# Nanobody mutations at the surface of a helix-turn-helix regulator

A tryptophan on one of the target's helices is the most distinctive residue of this binding site. It lies beside a loop bearing arginine, histidine and aspartate, and near a helical stretch that mixes small nonpolar residues with charged ones. The target is a helix-turn-helix transcriptional regulator, possibly one domain of it, and the binder is a nanobody. All structures and effects on binding described here are computed, not measured.

Target sequence: MARPTPLPGRRVRGSQTGRPIMALLDLLGRRWVLRVLWELRHDSTPTFRQLQQRCDGISSSVLADRLRDLGQADLVEHAGEGYLLTGQGRTLLERLAQLDAWAADWRPKAED

Starting nanobody: EVQLVESGGGLVQAGGSLRLSCVASGITIENQWMAWYRQPPGNERDWVATIFHGKISYADSVKGRFTVSRDNAKNTLYLQMNSLEPEDTATYYCWDVDNRIWGQGTLVTVSS

The two are predicted to dock like this:
């Protein structure tokens, strides 16, 4: 059975009460979720098939599940023949890009 | 070889203005997701502004004082900084979010 979409107020990984940050981390940690958001970053509104091709190796059933999760989270929407980020989805992706920039400077402890 | 090179930094008194440039080579920045970051002395890089699909977003601390623009013919991203404050002292970097490439940085020092 498909896993429930991690949303605020639901039992999610790391939070029995569904703290919003933990719901978000549970969602973003699901395979392909970050990749789907990334591939929607430009205003090309890809069809399901085009998005599948951009996500290199994702199955149709997994992509459908990820799009359902992202839709329920109001991060991705279907419009006409294609998919696009919602306003919230675009704002989230901008924050993730800032985290990506932070990670570029991240200095793990040196291994001896 | 892909490079981003910032320039235009320097010493300026509080209330002054500077215009930073980020010249790209090896890539075309037209329609790229680009950003400005700054690293105050002894601190991590902080987001300043983003330009993406004609949309420009600013950190609250710089709204109304800083302006981003892009000259596609010169393959150059600009940051116009007005009403500078000592808290704006930092090394300023341009960042190509799509390609994950930093420039070398240009130092801005704002004296009181």
């Amino acid at each position: 059975m498909a896993r429930p979409t991690p949303l605020p107020g639901r039992r999610v990984r790391g939070s029995q009460t569904g703290r919003p940050i933990m719901a978000l981390l549970d969602l973003l940690g699901r395979r392909w979720v970050l990749r789907v958001l990334w591939e929607l970053r430009h205003d090309s509104t890809p069809t399901f098939r085009q998005l599948q091709q951009r996500c290199d190796g994702i199955s149709s059933s997994v992509l459908a599940d990820r799009l359902r999760d992202l839709g329920q989270a109001d991060l991705v929407e279907h419009a006409g023949e294609g998919y696009l980020l919602t306003g919230q989805g675009r704002t989230l992706l901008e924050r993730l890009a800032q985290l990506d920039a932070w990670a570029a400077d991240w200095r793990p402890k040196a291994e001896d | 070889e892909v490079q981003l090179v910032e320039s235009g930094g320097g010493l300026v008194q509080a209330g002054g203005s500077l215009r930073l440039s980020c010249v790209a080579s090896g890539i075309t920045i037209e329609n790229q997701w680009m950003a400005w970051y700054r690293q105050p002395p002894g601190n991590e890089r902080d987001w300043v502004a983003t330009i993406f699909h004609g949309k420009i977003s600013y950190a609250d601390s710089v709204k109304g004082r800083f302006t981003v623009s892009r000259d596609n013919a010169k393959n150059t991203l600009y940051l116009q900084m007005n009403s500078l404050e000592p808290e704006d002292t930092a090394t300023y970097y341009c960042w190509d979010v799509d390609n994950r490439i930093w420039g070398q940085g240009t130092l801005v020092t704002v004296s009181s």

Numbering runs sequentially along each chain and follows no antibody scheme. Each variant is made from, and compared with, the best design so far, called the incumbent.

In the starting model, binder Trp33 in CDR1 rests against target Leu93, Glu94 and Ala97, while Phe52 and His53 in CDR2 meet the target's Arg41–Asp43 loop. In CDR3, Val97 touches target Trp38, and Asp98 and Arg100 form salt bridges with target Arg41 and Asp100, respectively. The nanobody framework covers target Gln98, Ala101 and Asp105.

## Trp33 to Leu and Phe52 to Val

Changing binder Trp33 to Leu and Phe52 to Val gives a poorer predicted binder. Both mutations replace an aromatic ring with a smaller aliphatic group, one facing target Leu93, Glu94 and Ala97, the other Arg41 and His42. The variant has no reliable modelled pose. Lost contact area is a plausible cause, but neither mutation is isolated.

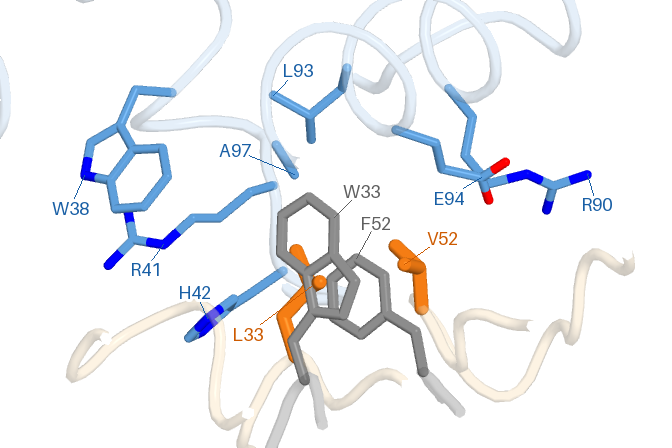
Binder Trp33 to Leu and Phe52 to Val near target Arg41, His42, Leu93, Glu94 and Ala97, with old side chains gray, new ones orange and target residues blue. In every panel, a dashed line is a polar contact in that particular model; the text follows the consensus of the predictions, so the two can differ.

## Asp98 to Val and Arg100 to Phe

With binder Asp98 to Val and Arg100 to Phe, the variant comes out far behind in the prediction. Asp98 pairs with target Arg41 and hydrogen-bonds to His42, while Arg100 pairs with target Asp100. The model cannot place the variant with confidence, perhaps because nonpolar replacements leave both target charges without partners.

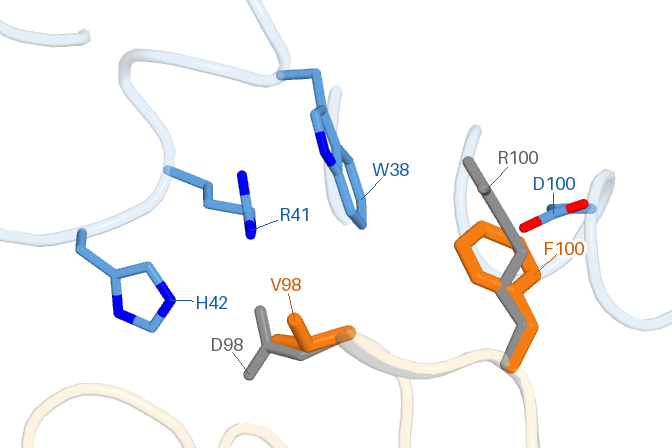
Binder Asp98 to Val and Arg100 to Phe, overlaid on the incumbent's pose, near target Trp38, Arg41, His42 and Asp100.

## Arg100 to Met

Binder Arg100 to Met alone is predicted to destabilize the complex greatly. Methionine is long and flexible like arginine, but cannot form the salt bridge to target Asp100, and the docking becomes uncertain. In this background, the charge appears to matter.

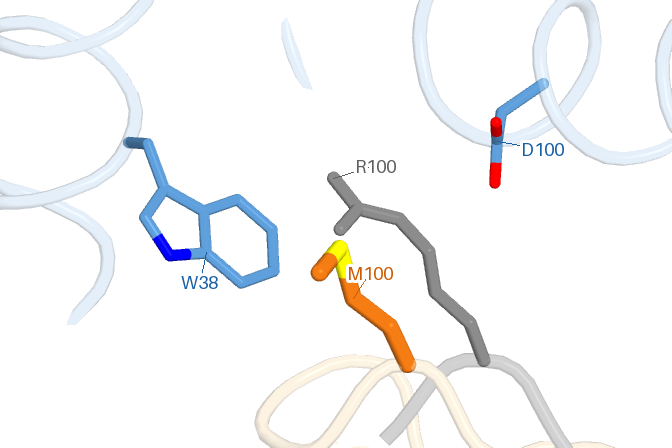
Binder Arg100 to Met near target Trp38 and Asp100.

## Ile56 to Leu

Binder Ile56 to Leu leaves predicted binding about the same. Neither side chain at this CDR2 position keeps contact with the target. Elsewhere, binder Lys55 gains a salt bridge to target Glu94 and binder Arg45 loses its packing against target Asp105, with no net benefit. The starting design remains the incumbent.

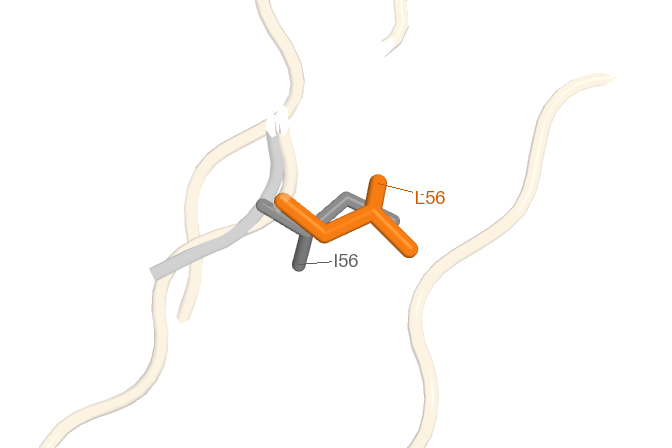
Binder Ile56 to Leu, with no target residue close enough to draw.

## Trp33 to Tyr

The variant carrying binder Trp33 to Tyr comes out behind in the prediction. Tyrosine is still aromatic, yet no dependable pose emerges. Its single ring may cover target Leu93, Glu94 and Ala97 less fully than the fused rings of tryptophan.

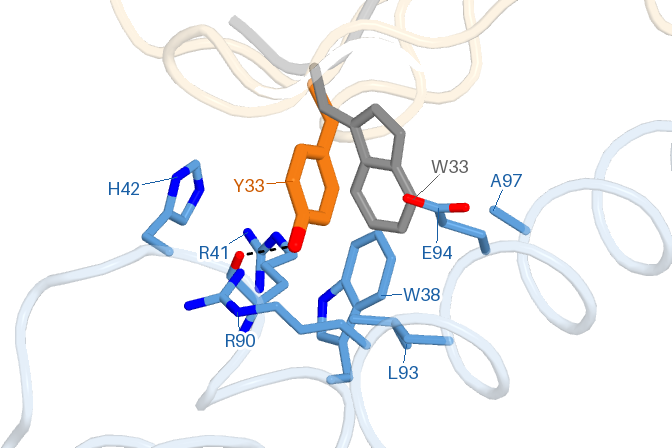
Binder Trp33 to Tyr near target Trp38, Arg41, Leu93, Glu94 and Ala97.

## Asp98 to Trp

Binder Asp98 to Trp yields a much poorer predicted binder. A bulky neutral ring replaces the carboxylate that engages target Arg41 and His42, and the binding geometry is left unresolved. Loss of the charge is a likely cause, though crowding may contribute.

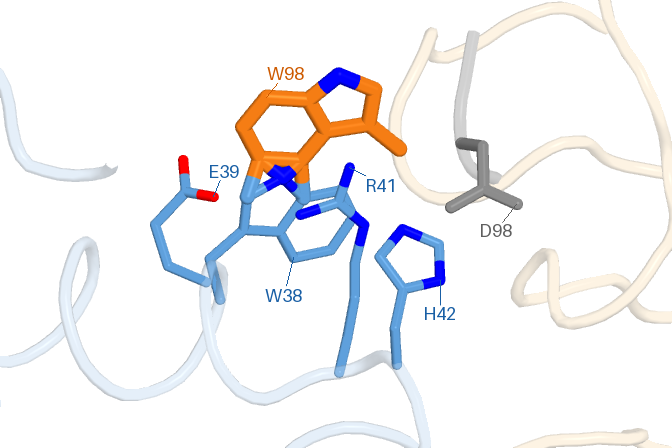
Binder Asp98 to Trp near target Trp38, Glu39, Arg41 and His42.

## Val97 to Leu

Binder Val97 to Leu is predicted to destabilize the complex severely. Valine sits against target Trp38, and leucine keeps its nonpolar character while moving the branch one carbon outward. With no trustworthy pose for the variant, the contacts do not explain so large an effect.

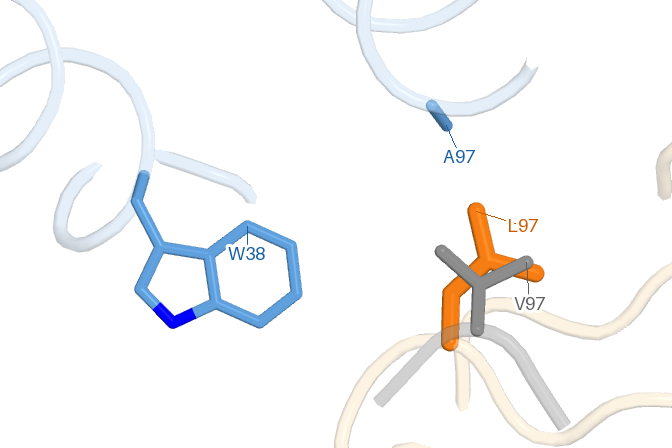
Binder Val97 to Leu near target Trp38 and Ala97.

## Trp33 to Leu and Val97 to Ile

Combining binder Trp33 to Leu with Val97 to Ile makes a poorer predicted binder. Isoleucine keeps valine's branching at the position facing target Trp38, while leucine offers less surface than tryptophan to target Leu93, Glu94 and Ala97. The placement is again uncertain, and the two effects cannot be separated.

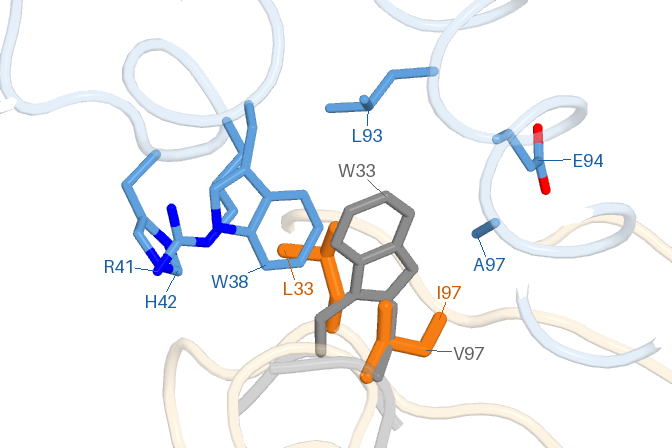
Binder Trp33 to Leu and Val97 to Ile near target Trp38, Leu93, Glu94 and Ala97.

## Phe52 to Leu and His53 to Asp

With binder Phe52 to Leu and His53 to Asp, the variant comes out ahead in the prediction. Leu52 keeps phenylalanine's contact with target Arg41 but gives up His42. Where His53 simply lay against target His42 and Asp43, Asp53 hydrogen-bonds to His42 and to the backbone of Asp43.

These bonds may outweigh two new like-charge approaches, binder Asp53 to target Asp43 and binder Lys55 to target Arg90, as well as the lost packing of binder Arg45 against target Asp105. Neither mutation can be credited alone, and both are carried into the new incumbent.

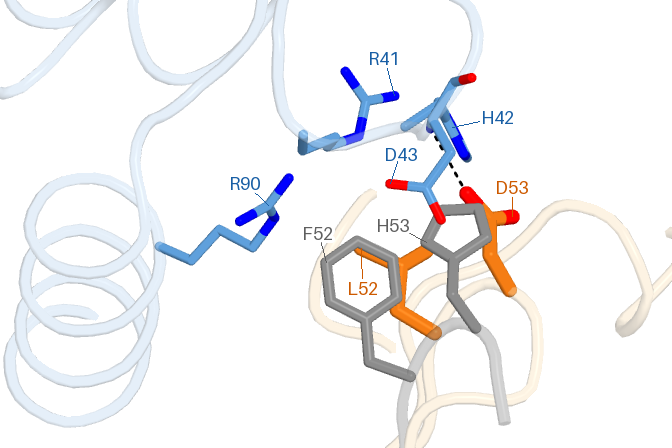
Binder Phe52 to Leu and His53 to Asp near target Arg41, His42, Asp43 and Arg90.

## Trp95 to Phe and Asp98 to Tyr

Binder Trp95 to Phe together with Asp98 to Tyr gives a far poorer predicted binder. The first shrinks the CDR3 ring covering target Ala101. The second removes an aspartate that now touches target Trp38 as well as pairing with Arg41. No convincing pose results, which fits a need for that salt bridge without clearing Phe95.

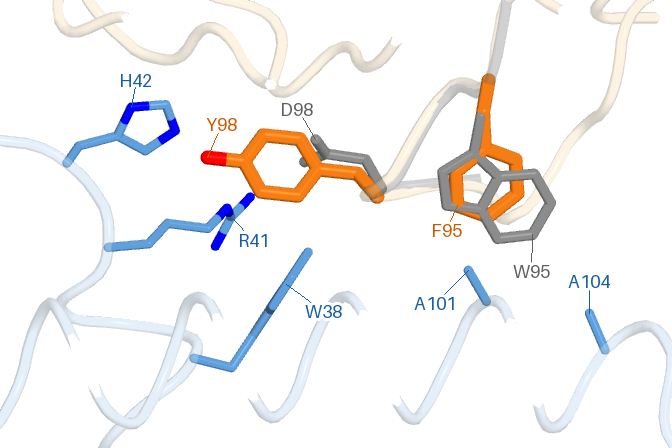
Binder Trp95 to Phe and Asp98 to Tyr, overlaid on the incumbent's pose, near target Trp38, Arg41, His42 and Ala101.

## Lys55 to Arg

Binder Lys55 to Arg is predicted to stabilize the complex. In the incumbent, this CDR2 lysine forms a salt bridge with target Asp43 and lies near the like-charged Arg90. Arginine preserves both relationships and also makes direct contact with Arg90. Flat guanidinium groups can stack despite their shared charge, so the added contact plausibly explains the gain. This variant becomes the incumbent.

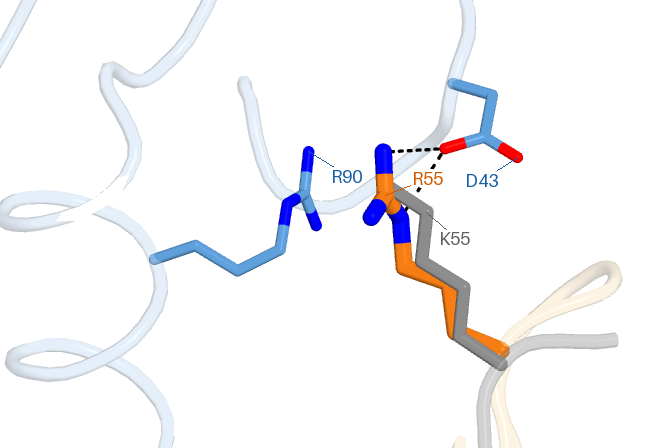
Binder Lys55 to Arg near target Asp43 and Arg90.

## Asp53 to Glu and Asp98 to Val

The pairing of binder Asp53 to Glu and Asp98 to Val falls far behind in the prediction. Glutamate lengthens the side chain that hydrogen-bonds to target His42 and the Asp43 backbone, and valine cannot pair with target Arg41. The model settles on no clear arrangement. Since losing Asp98 might suffice, this says little about Glu53.

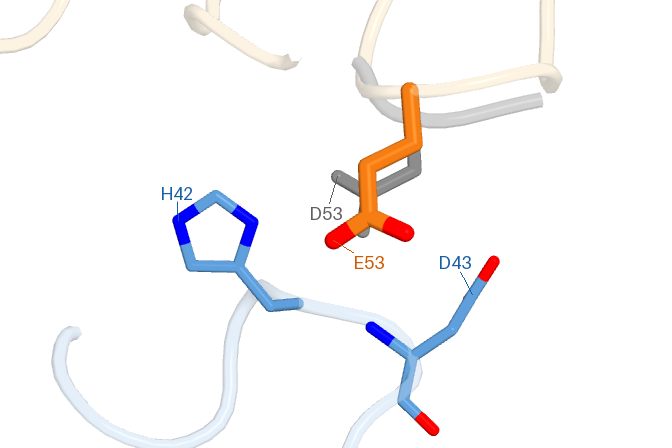
Binder Asp53 to Glu, overlaid on the incumbent's pose, near target His42 and Asp43.

## Trp33 to Phe and Arg100 to Ser

Binder Trp33 to Phe with Arg100 to Ser is a poorer predicted binder. In the incumbent, Trp33 spans target Trp38, Arg41, Leu93, Glu94 and Ala97, whereas Phe33 reaches only Trp38 and Ala97. Arg100 by now merely grazes target Asp100, and serine makes no lasting contact.

Binder Leu52 picks up target His42, and binder Trp95 picks up target Ala97 and Asp100, while binder Asp98 loses target Trp38. The smaller footprint at position 33 is the likelier cause of the decline, although it is not isolated.

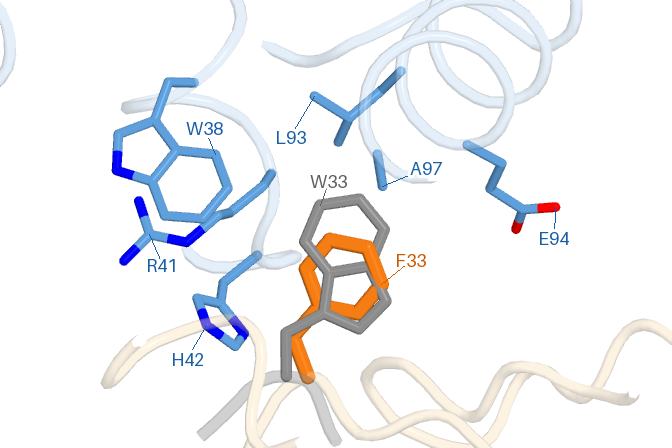
Binder Trp33 to Phe near target Trp38, Arg41, Leu93, Glu94 and Ala97.

## Val97 to Phe

Binder Val97 to Phe comes out level with the incumbent in the prediction and is not kept. The ring contacts target Ala97 instead of Trp38, and binder Trp102 gains a hydrogen bond to target Asp105. These changes may offset one another. Because a larger residue fits here, size alone is unlikely to explain the leucine result, although the background differs.

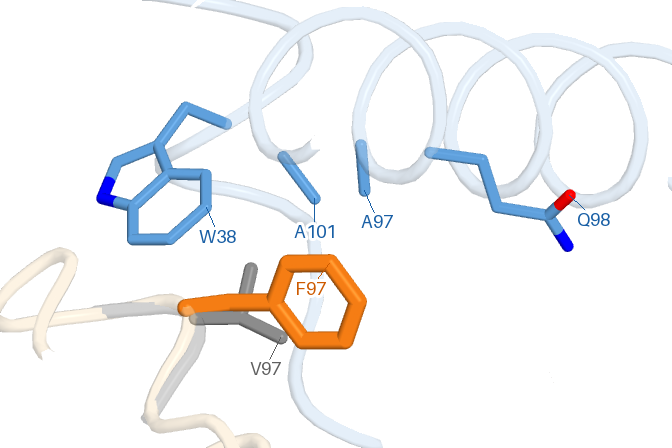
Binder Val97 to Phe near target Trp38, Ala97, Gln98 and Ala101.

## Trp33 to Arg and Asp98 to Tyr

Mutating binder Trp33 to Arg and Asp98 to Tyr is predicted to destabilize the complex heavily. Position 33 trades a broad ring for a positive charge beside target Arg41, just as position 98 loses the acid that pairs with it. The pose is too uncertain to interpret, and either mutation could be responsible.

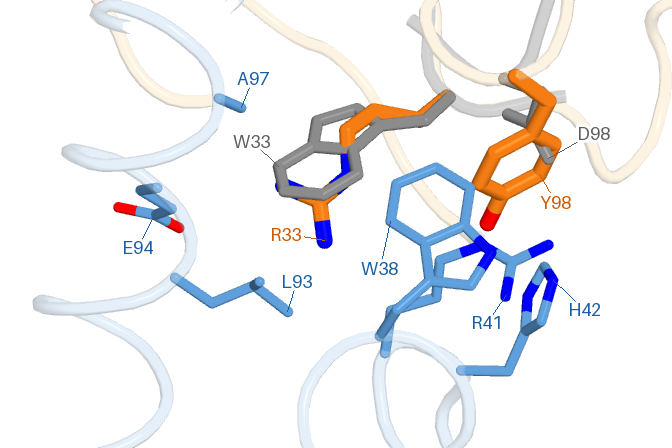
Binder Trp33 to Arg and Asp98 to Tyr, overlaid on the incumbent's pose, near target Trp38, Arg41, His42, Leu93 and Ala97.

## Ile56 to Leu alongside Arg55

Binder Ile56 to Leu, now in the remodelled CDR2, makes no appreciable difference to predicted binding. Both side chains again stay clear of the target, and the incumbent keeps isoleucine.

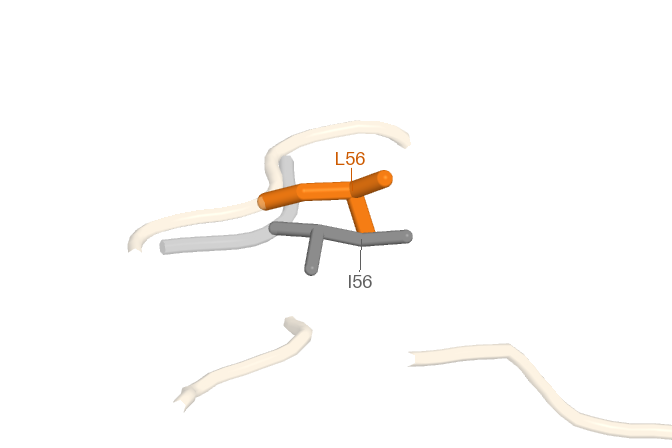
Binder Ile56 to Leu, with no target residue within drawing range.

## Asn31 to Asp

Binder Asn31 to Asp is about neutral in the prediction. Both residues only brush target His42 from CDR1, so the added charge probably lies too far out to help. It is not carried forward.

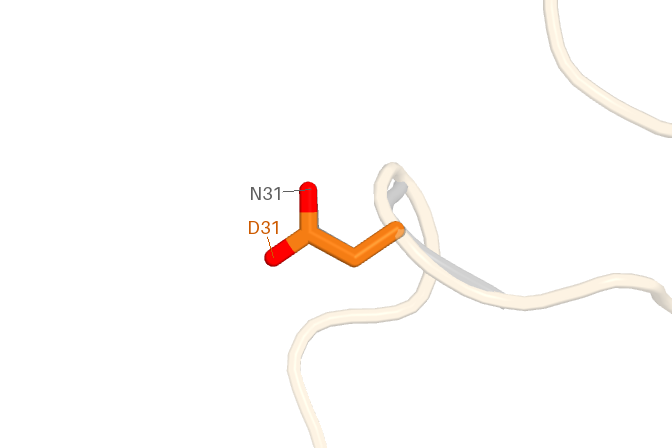
Binder Asn31 to Asp, with no target residue near enough to show.

## Asn31 to His

With binder Asn31 to His, predicted binding is essentially unchanged. The ring has the same marginal contact with target His42, consistent with a tolerant position at the rim. Asparagine stays.

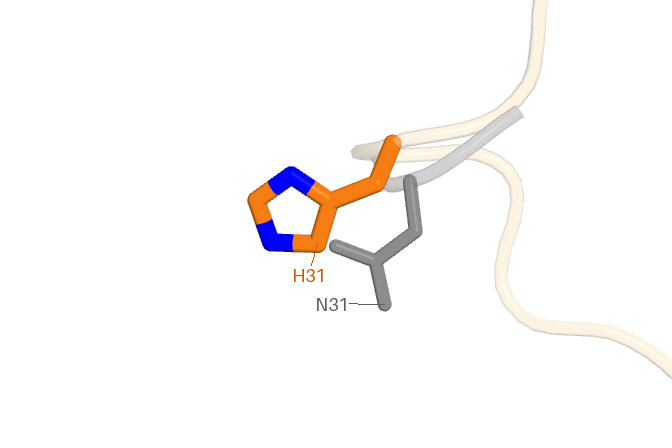
Binder Asn31 to His, with no target residue close enough to appear.

## Leu52 to Ser

Binder Leu52 to Ser comes out behind in the prediction. Leucine lies against target Arg41, whereas serine only skims Arg90, and binder Trp33 loses its contact with target Trp38. New hydrogen bonds involving the backbone, from binder Asn31 to target His42 and binder Trp33 to target Arg41, apparently do not replace the nonpolar packing. Leucine is retained.

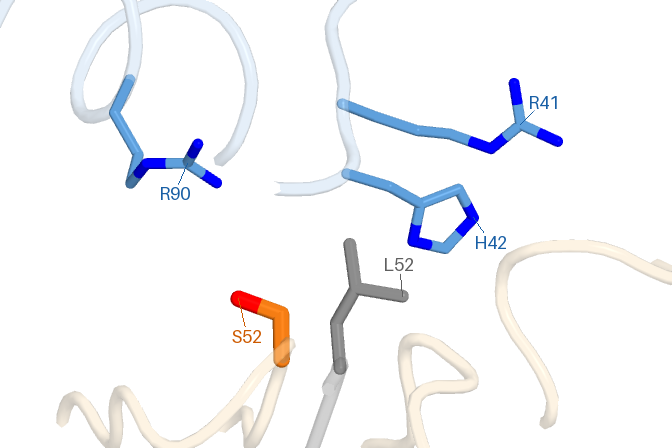
Binder Leu52 to Ser near target Arg41, His42 and Arg90.

## The resulting design

The best design carries Phe52 to Leu, His53 to Asp and Lys55 to Arg, all in CDR2. It is a far better predicted binder than the starting nanobody, though its modelled interface is only moderately confident.

Final nanobody: EVQLVESGGGLVQAGGSLRLSCVASGITIENQWMAWYRQPPGNERDWVATILDGRISYADSVKGRFTVSRDNAKNTLYLQMNSLEPEDTATYYCWDVDNRIWGQGTLVTVSS

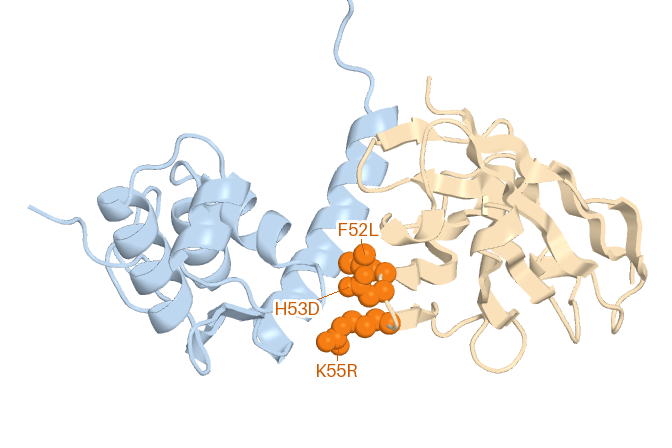
The final complex, with the target pale blue, the binder pale orange and side chains that differ from the start as orange spheres.

## What the predictions favor

At the target's Arg41–Asp43 loop, the predictions favor an aspartate at binder position 98 to pair with Arg41, and nonpolar bulk such as leucine at 52 to lie against it. Together with Leu52, they favor Asp53, which hydrogen-bonds to target His42 and the Asp43 backbone. Arginine is preferred to lysine at 55, where it links target Asp43 and Arg90.

On the helices, they favor tryptophan at binder position 33, spanning target Trp38, Leu93, Glu94 and Ala97, with valine or phenylalanine at 97. Binder Tyr37, Trp95 and Trp102 cover target Ala101, while binder Trp47 meets target Gln98 and binder Arg45 pairs with target Asp105, though none of these is tested alone.

Binder positions 31 and 56 tolerate the substitutions tried but offer no gain. The changes to avoid in the binder are replacing Trp33, removing the acid at 98, and placing serine at 52. Leucine at 97 and methionine at 100 are also strongly disfavored, at least in the starting background.